# Side-chain replacements at a nanobody interface with a CpXC domain protein

The surface of this target, a CpXC domain-containing protein from Acidobacteriota, mixes acidic, basic and nonpolar side chains. A binder must cover greasy groups, which prefer to escape water, without stranding charged ones away from water or a polar partner. The binder here is a 118-residue nanobody.

Target sequence: MALDERDFFISRNDTRSDRLTCPRCKRVNEYQMRWVVRTRKDRIPPGADERDRALFAKLRDYMIRVDDSVTCKTCGKKFDIPSQHSLVFLQT

Starting nanobody: QVQLVESGGGLVQPGGSLRLSCAASGFTLGGFQFNWYRQVPGQGLEWVTSISRSGSTYYADSVKGRFTVSRDNPKSTVSLQMNSLKPEDTGVYYCMAIETSEDLLPHWGQGTQVTVSS

Folding the sequences together gives this model.
Amino acid sequence: MALDERDFFISRNDTRSDRLTCPRCKRVNEYQMRWVVRTRKDRIPPGADERDRALFAKLRDYMIRVDDSVTCKTCGKKFDIPSQHSLVFLQT
Amino acid sequence: QVQLVESGGGLVQPGGSLRLSCAASGFTLGGFQFNWYRQVPGQGLEWVTSISRSGSTYYADSVKGRFTVSRDNPKSTVSLQMNSLKPEDTGVYYCMAIETSEDLLPHWGQGTQVTVSS
Repeated sequence: MALDERDFFISRNDTRSDRLTCPRCKRVNEYQMRWVVRTRKDRIPPGADERDRALFAKLRDYMIRVDDSVTCKTCGKKFDIPSQHSLVFLQT
Repeated sequence: QVQLVESGGGLVQPGGSLRLSCAASGFTLGGFQFNWYRQVPGQGLEWVTSISRSGSTYYADSVKGRFTVSRDNPKSTVSLQMNSLKPEDTGVYYCMAIETSEDLLPHWGQGTQVTVSS
């Protein structure tokens, strides 16, 4: 691999609201979640080798959540965000 | 560079069990969140389970009660115990790691095939 996988994407920040249930107090509160949206570039960057080109052809757009925990707005318990929300493939 | 290698796949009868392993190398920092995904024939990637840096576990509804994820941080391994396997569990299972203190790049393994067939 001559290139880093990060070089294949355009990244932008995105903030999304999410409602989460606290595992301690059971209150549902709304939290602002930070995401990075990664869109595959239209063209592979210069300096790519054969392995880079093979990988680039398979890549999909995705978004990935920056935060992995929140602090409950009601009781103050810090809890992990369910990981099914941590990486989401986007429609191409 | 972080590298992930899955192992433990194979052919098993319905109702059987398999234990998948994900060996991680190239770590220079603390804990990662680990995930298992599966590529089901004819479908996209399906999330199966996650284990947080603190050890909290989460499961897709289709595998709850049958699958157990665990981690051994000193050995840099994550395991997926799969019990009561069904034909619909057939697929290529991928380990994926995220470290939220880095560039948030998902690191994928190459996958291990699980086939559940009578």

Residues are numbered sequentially along each chain, not by an antibody scheme. The structures and all effects on binding are computed, so they are plausible estimates and not measurements. Each mutant is built from and compared with the reference, the best design so far. Replacements are always in the nanobody, and target residues are identified as such.

## The three CDR loops

The first mutant combines Y58N in CDR2 with I98N and L105D in CDR3. The starting design has no reliably modelled binding position, so the original residues have no assignable contacts. Predicted binding is essentially unchanged. Making these three side chains more polar leaves the placement just as uncertain.

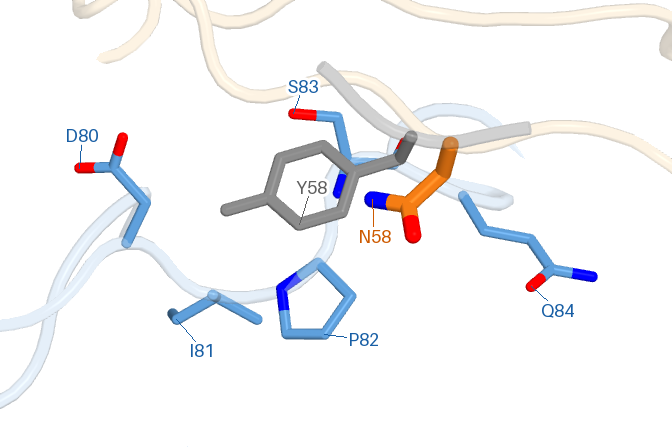
Y58N with target residues D80, I81, P82, S83 and Q84; in close-ups the old side chain is gray, the new one orange and the target's residues blue. Each close-up shows one of several predicted models, with close polar atoms joined by dashes; only those that persist from model to model count as bonds in the text.

Q33F in CDR1 is next paired with I98V, again at positions with no known partners. The pair is predicted to be neutral. F33 rests against target S86 and V98 against target I64, but these contacts bring no clear gain, and the starting design remains the reference.

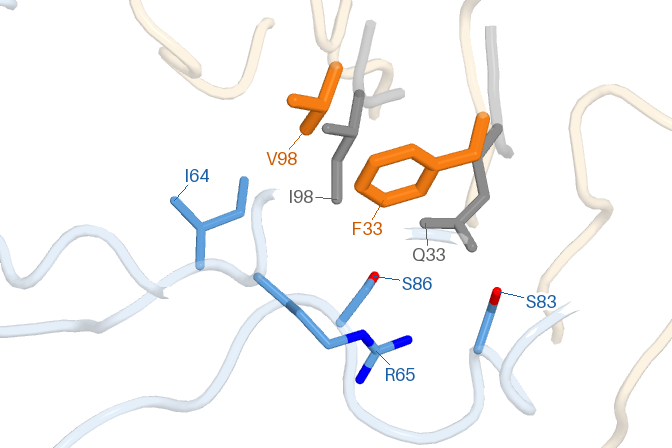
Q33F and I98V with target I64, R65, S83 and S86.

The next mutant carries N35Q in CDR1, with R53K and Y58I in CDR2. Predicted affinity stays about level. The model still cannot settle on a docking position, so there are no contacts to interpret.

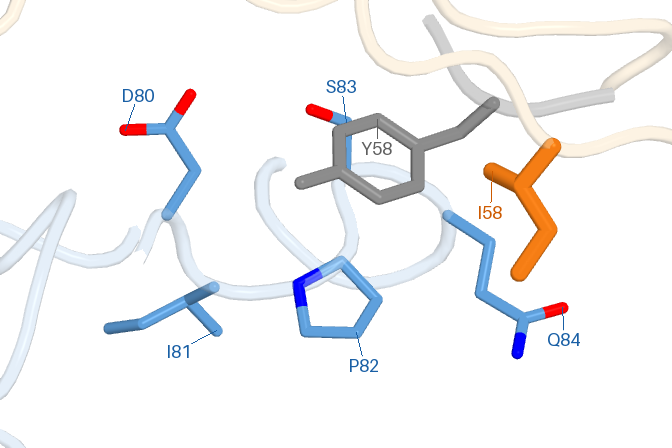
Y58I with the target segment from D80 to Q84.

S50N places an amide where CDR2 has a small hydroxyl. It is predicted to be tolerated, without benefit, and the complex remains poorly defined.

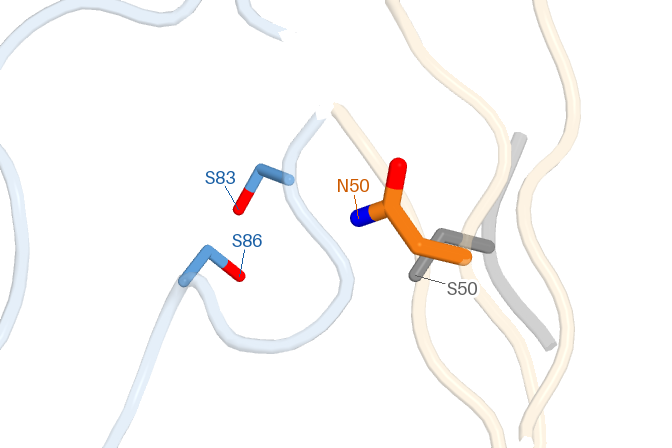
S50N with target S83 and S86.

F32Y and Q33N in CDR1 are then combined with R53K, still on the starting design. Predicted binding hardly moves. K53 forms a salt bridge with target D68, N33 grazes the same aspartate, and Y32 finds no consistent partner. An ion pair is evidently not enough here, and none of the replacements so far is kept.

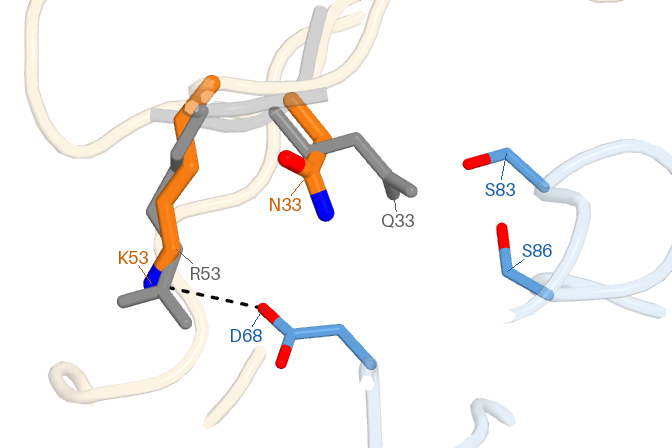
Q33N and R53K with target D68, S83 and S86.

## CDR3 and the target's strands

L104I exchanges a CDR3 leucine, whose contacts are undefined, for its isomer. This is predicted to boost binding greatly, and the mutant becomes the reference. I104 packs against V36, I64 and V66 on the target's strands, and makes a backbone hydrogen bond to target R38. Because the replacement is made alone, the gain belongs to it. Isoleucine branches closer to the backbone than leucine, which probably fits this nonpolar patch better and helps seat the loop.

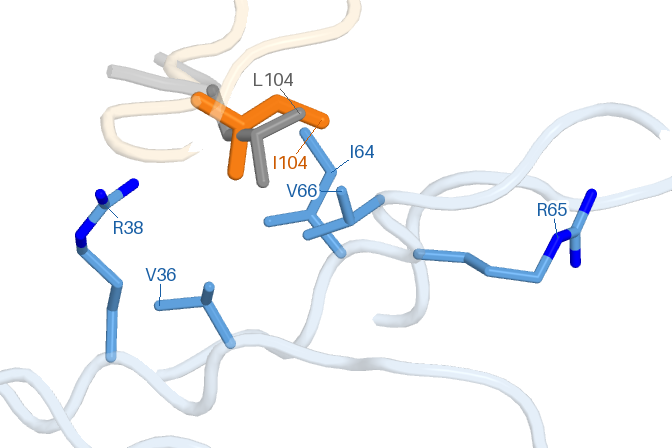
L104I with target V36, R38, I64, R65 and V66.

The following mutant contains Q33E, I98V and I104G. In the reference, Q33 hydrogen-bonds to target S86, I98 lies against target I64, and I104 covers the nonpolar patch. Predicted affinity falls, and the mutant is discarded. E33 still bonds to target S86 and V98 still reaches target I64, but G104 retains only the backbone bond to target R38. Binder E102 gains contacts with target R38 and V66, while D103 and P106 lose packing on target R6 and I64, respectively. Removing the side chain at 104 is the likeliest cause, although it is not tested alone.

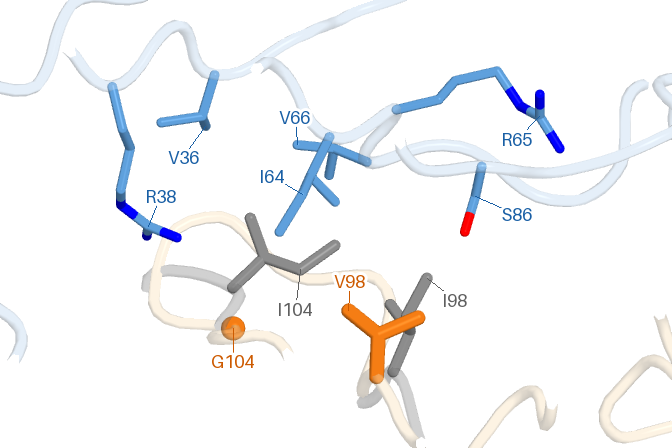
I104G and I98V with target V36, R38, I64, R65, V66 and S86.

S101N alters a CDR3 serine that only brushes target V66. The replacement is predicted to be neutral and is not retained. N101 stays just as peripheral, and new packing between binder T100 and target D68 makes no evident difference.

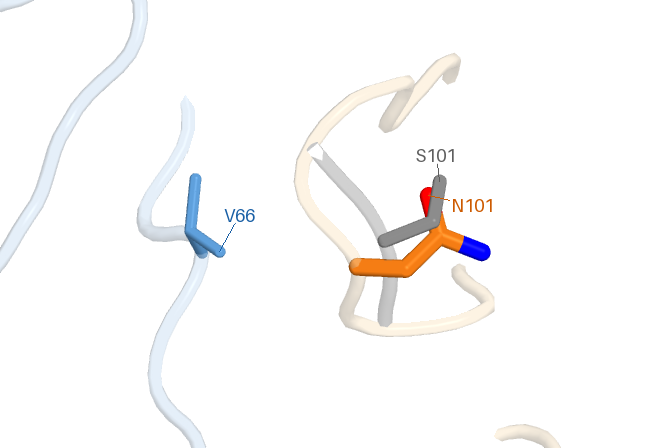
S101N with target V66.

## CDR2 and CDR3 together

R53Q, I104L and L105Y are made together. R53 forms a salt bridge with target D68, I104 sits on the nonpolar patch, and L105 leans on target R6. Predicted binding is much weaker, so the reference stands. Q53 makes only glancing contact with target D68. L104 keeps its backbone bond but, of the patch, packs only on target V66. Y105 spreads over target E5, R6 and R38, while binder D103 loses its packing on that R6. The return to leucine undoes the earlier gain and probably explains much of the loss, with the broken salt bridge perhaps adding to it.

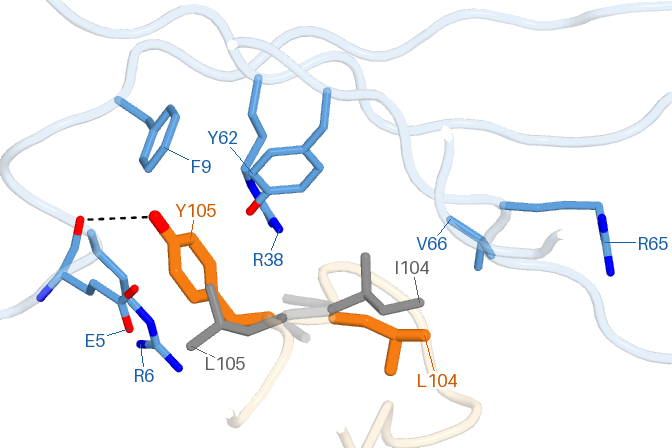
I104L and L105Y with target E5, R6, F9, R38, Y62, R65 and V66.

Another mutant combines Y58W, I104P and L105R. Beforehand, Y58 packs only on target P82, I104 on target V36, I64 and V66, and L105 on target R6. The combination is predicted to be advantageous, and all three replacements enter the reference. W58 extends across target D80, I81, P82 and S83. P104 keeps target I64 and V66 and the backbone bond to target R38, and R105 adds a salt bridge with target E5. Binder S52 now packs on target D80 and E102 pairs with target R34, although D103 and P106 lose packing on target R6 and I64. The broad indole and the rigid, nonpolar proline are both plausible contributors, but this mutant cannot apportion the credit.

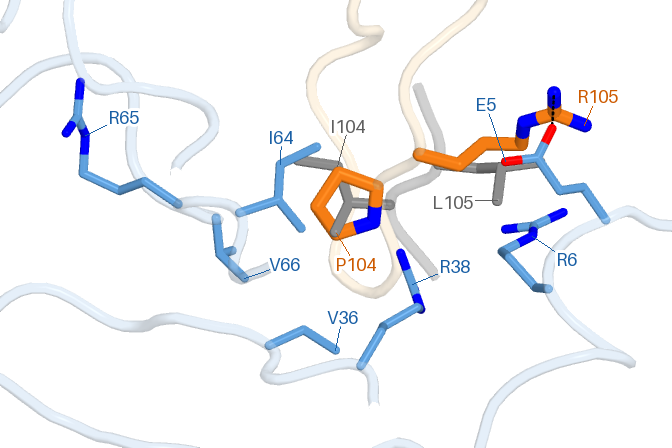
I104P and L105R with target E5, R6, V36, R38, I64, R65 and V66.

## CDR3 and the target's N-terminal helix

P104N and P106Q replace two prolines, the first lying on target I64 and V66 and the second on target Y62 and L87. The pair is predicted to be severely damaging and is dropped. The model no longer places the nanobody with confidence. Flexible, polar amides probably suit these nonpolar surfaces poorly and leave the loop less well shaped, though their separate effects are unknown.

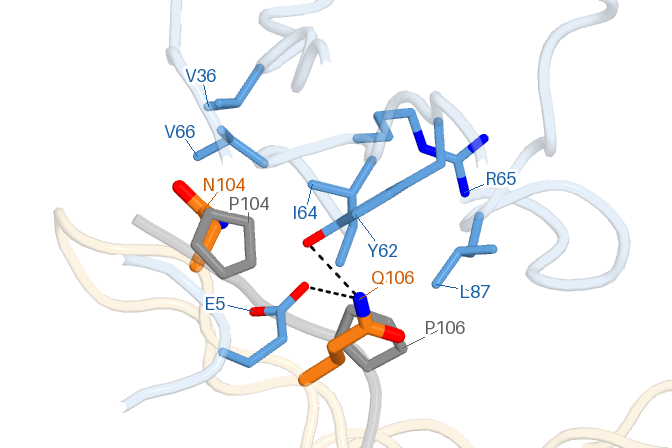
P104N and P106Q with target E5, V36, Y62, I64, R65, V66 and L87.

D103A is next paired with P106L. D103 forms salt bridges with target R6 and R38 and a backbone hydrogen bond to that R6, while P106 packs on target Y62 and L87. These replacements are predicted to diminish binding and are not kept. A103 retains only the backbone bond, whereas L106 holds both proline contacts and adds target I64. Binder R105 gains packing on target D4 but loses its bridge to target E5, and T100 loses a hydrogen bond to target D68. Leaving two arginines without a polar side-chain partner is a likely cost, and the loop may also miss proline's rigidity.

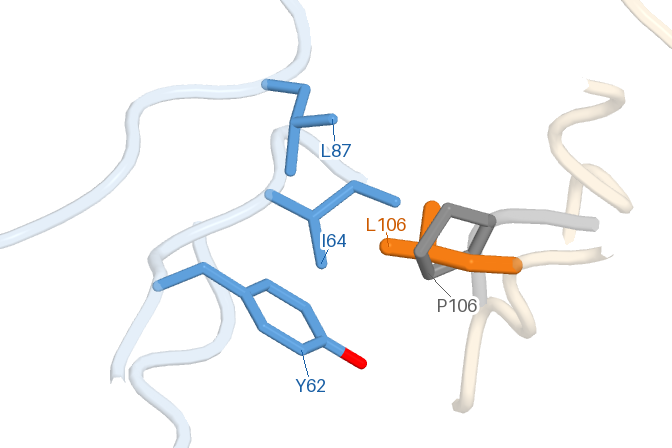
P106L with target Y62, I64 and L87.

R105A shortens a side chain that packs on target E5 and R6 and pairs with the glutamate. Predicted affinity is about the same, and the reference keeps its arginine. A105 touches only target R6. The salt bridge thus appears dispensable, which suggests that the earlier three-part gain owes more to W58, P104 or both.

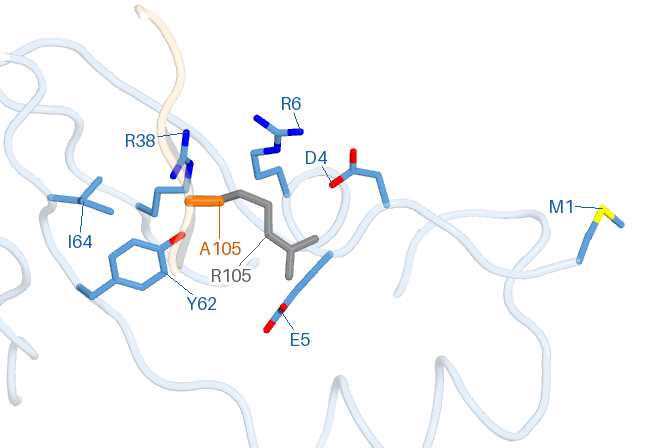
R105A with target M1, D4, E5, R6, R38, Y62 and I64.

## The CDR2 face and the CDR3 edge

S56T adds a methyl group to a CDR2 serine that hydrogen-bonds to and packs on target D80. It is predicted to be tolerated but offers no advantage, so the serine stays. T56 preserves the hydrogen bond without the packing, suggesting that either hydroxyl serves.

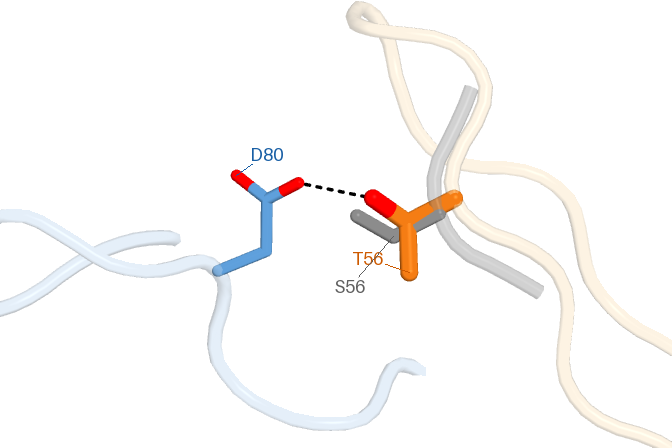
S56T with target D80.

S52G, D103V and R105N form the next mutant. S52 packs on and hydrogen-bonds to target D80, D103 pairs with target R6 and R38, and R105 contacts target E5 and R6. The set is predicted to be deleterious and is set aside. G52 scarcely reaches target D80, V103 merely skims target R38, and N105 packs only on target R6. New packing of binder I98 on target S86 and P106 on target I64 does not compensate. Since alanine is tolerated at 105, the lost polar contacts at 52 and 103 are the more probable causes.

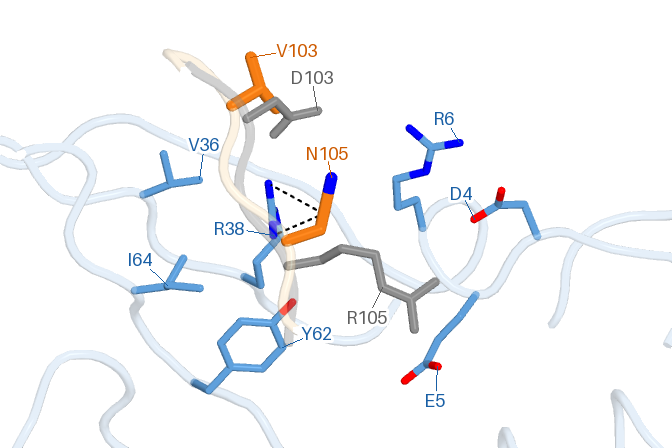
R105N and D103V with target D4, E5, R6, V36, R38, Y62 and I64.

S54R in CDR2 is combined with D103N. S54 hydrogen-bonds to target D80, and D103 bridges the target's R6 and R38. Predicted binding is stronger, and this mutant becomes the reference. R54 forms salt bridges with both D68 and D80 of the target, despite approaching the like charge of target K78. N103 gives up its ion pairs but hydrogen-bonds to target R38 and keeps the backbone bond to target R6. Framework W108 also gains packing on target L87. An arginine reaching two carboxylates is an attractive explanation, but neither replacement is tested alone. Position 103 seems to need polarity more than charge.

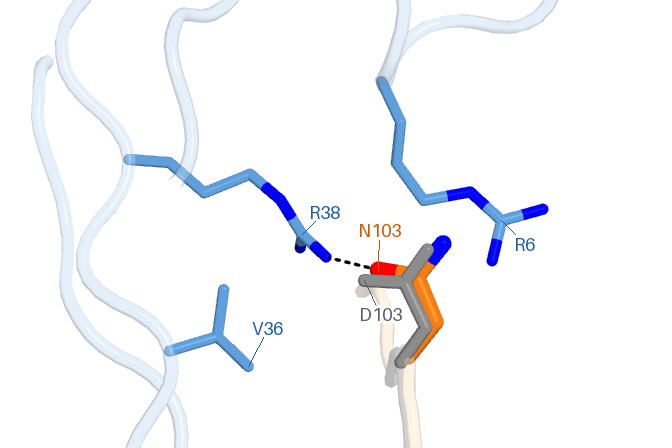
D103N with target R6, V36 and R38.

W58F, I98S and E102H are then made together. W58 covers the target from D80 to S83, I98 packs on target I64, and E102 pairs with target R34. Predicted affinity drops, and the reference is unchanged. F58 no longer reaches target S83, S98 hardly meets target I64, and H102 trades the salt bridge for faint contact with target V36 and V66. Binder Q33 and S50 also lose their contacts with target S86 and S83. All three replacements thin the interface, so any may contribute.

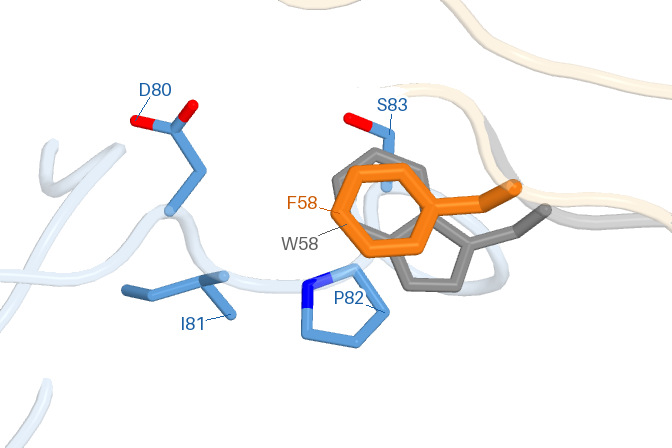
W58F with target D80, I81, P82 and S83.

## What the target asks of a binder

The best design differs from the start by S54R, Y58W, D103N, L104P and L105R. Its interface is confidently modelled, and its predicted binding is far stronger.

Final nanobody: QVQLVESGGGLVQPGGSLRLSCAASGFTLGGFQFNWYRQVPGQGLEWVTSISRRGSTWYADSVKGRFTVSRDNPKSTVSLQMNSLKPEDTGVYYCMAIETSENPRPHWGQGTQVTVSS

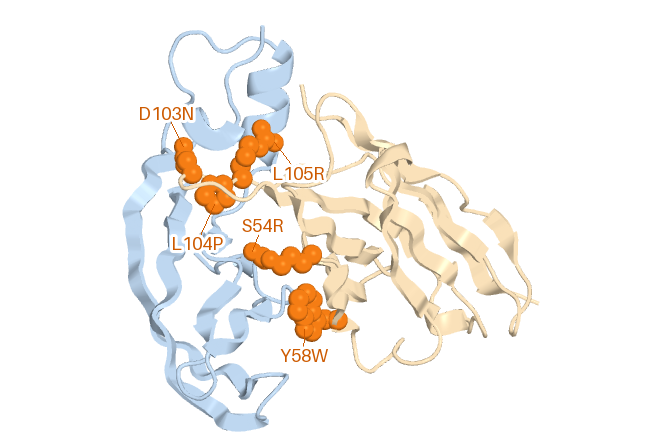
The whole final complex, with the target pale blue, the binder pale orange and side chains that differ from the start shown as orange spheres.

The clearest preference in the predictions is at binder position 104, which favors a compact nonpolar residue, isoleucine or proline, against target I64 and V66. Binder I98, P106, M96 and W108 extend this nonpolar contact over target Y62, I64, L87 and F89. At 103, the favored designs offer target R38 a polar partner, asparagine or aspartate, while E102 pairs with target R34.

On the CDR2 side, the predictions favor a broad aromatic at 58 over the target's D80 to S83 segment. They also favor arginines at 53 and 54 and hydroxyls at 52 and 56, facing target D68 and D80. Most of this evidence comes from combined replacements and is therefore less certain. Single replacements at 56, 101 and 105 leave predicted binding about the same.

The predictions argue against leucine, glycine or asparagine at 104, against nonpolar residues at 103, and against giving up both CDR3 prolines for polar side chains. They also disfavor mutants that strip CDR2 of its partners for the target's two aspartates.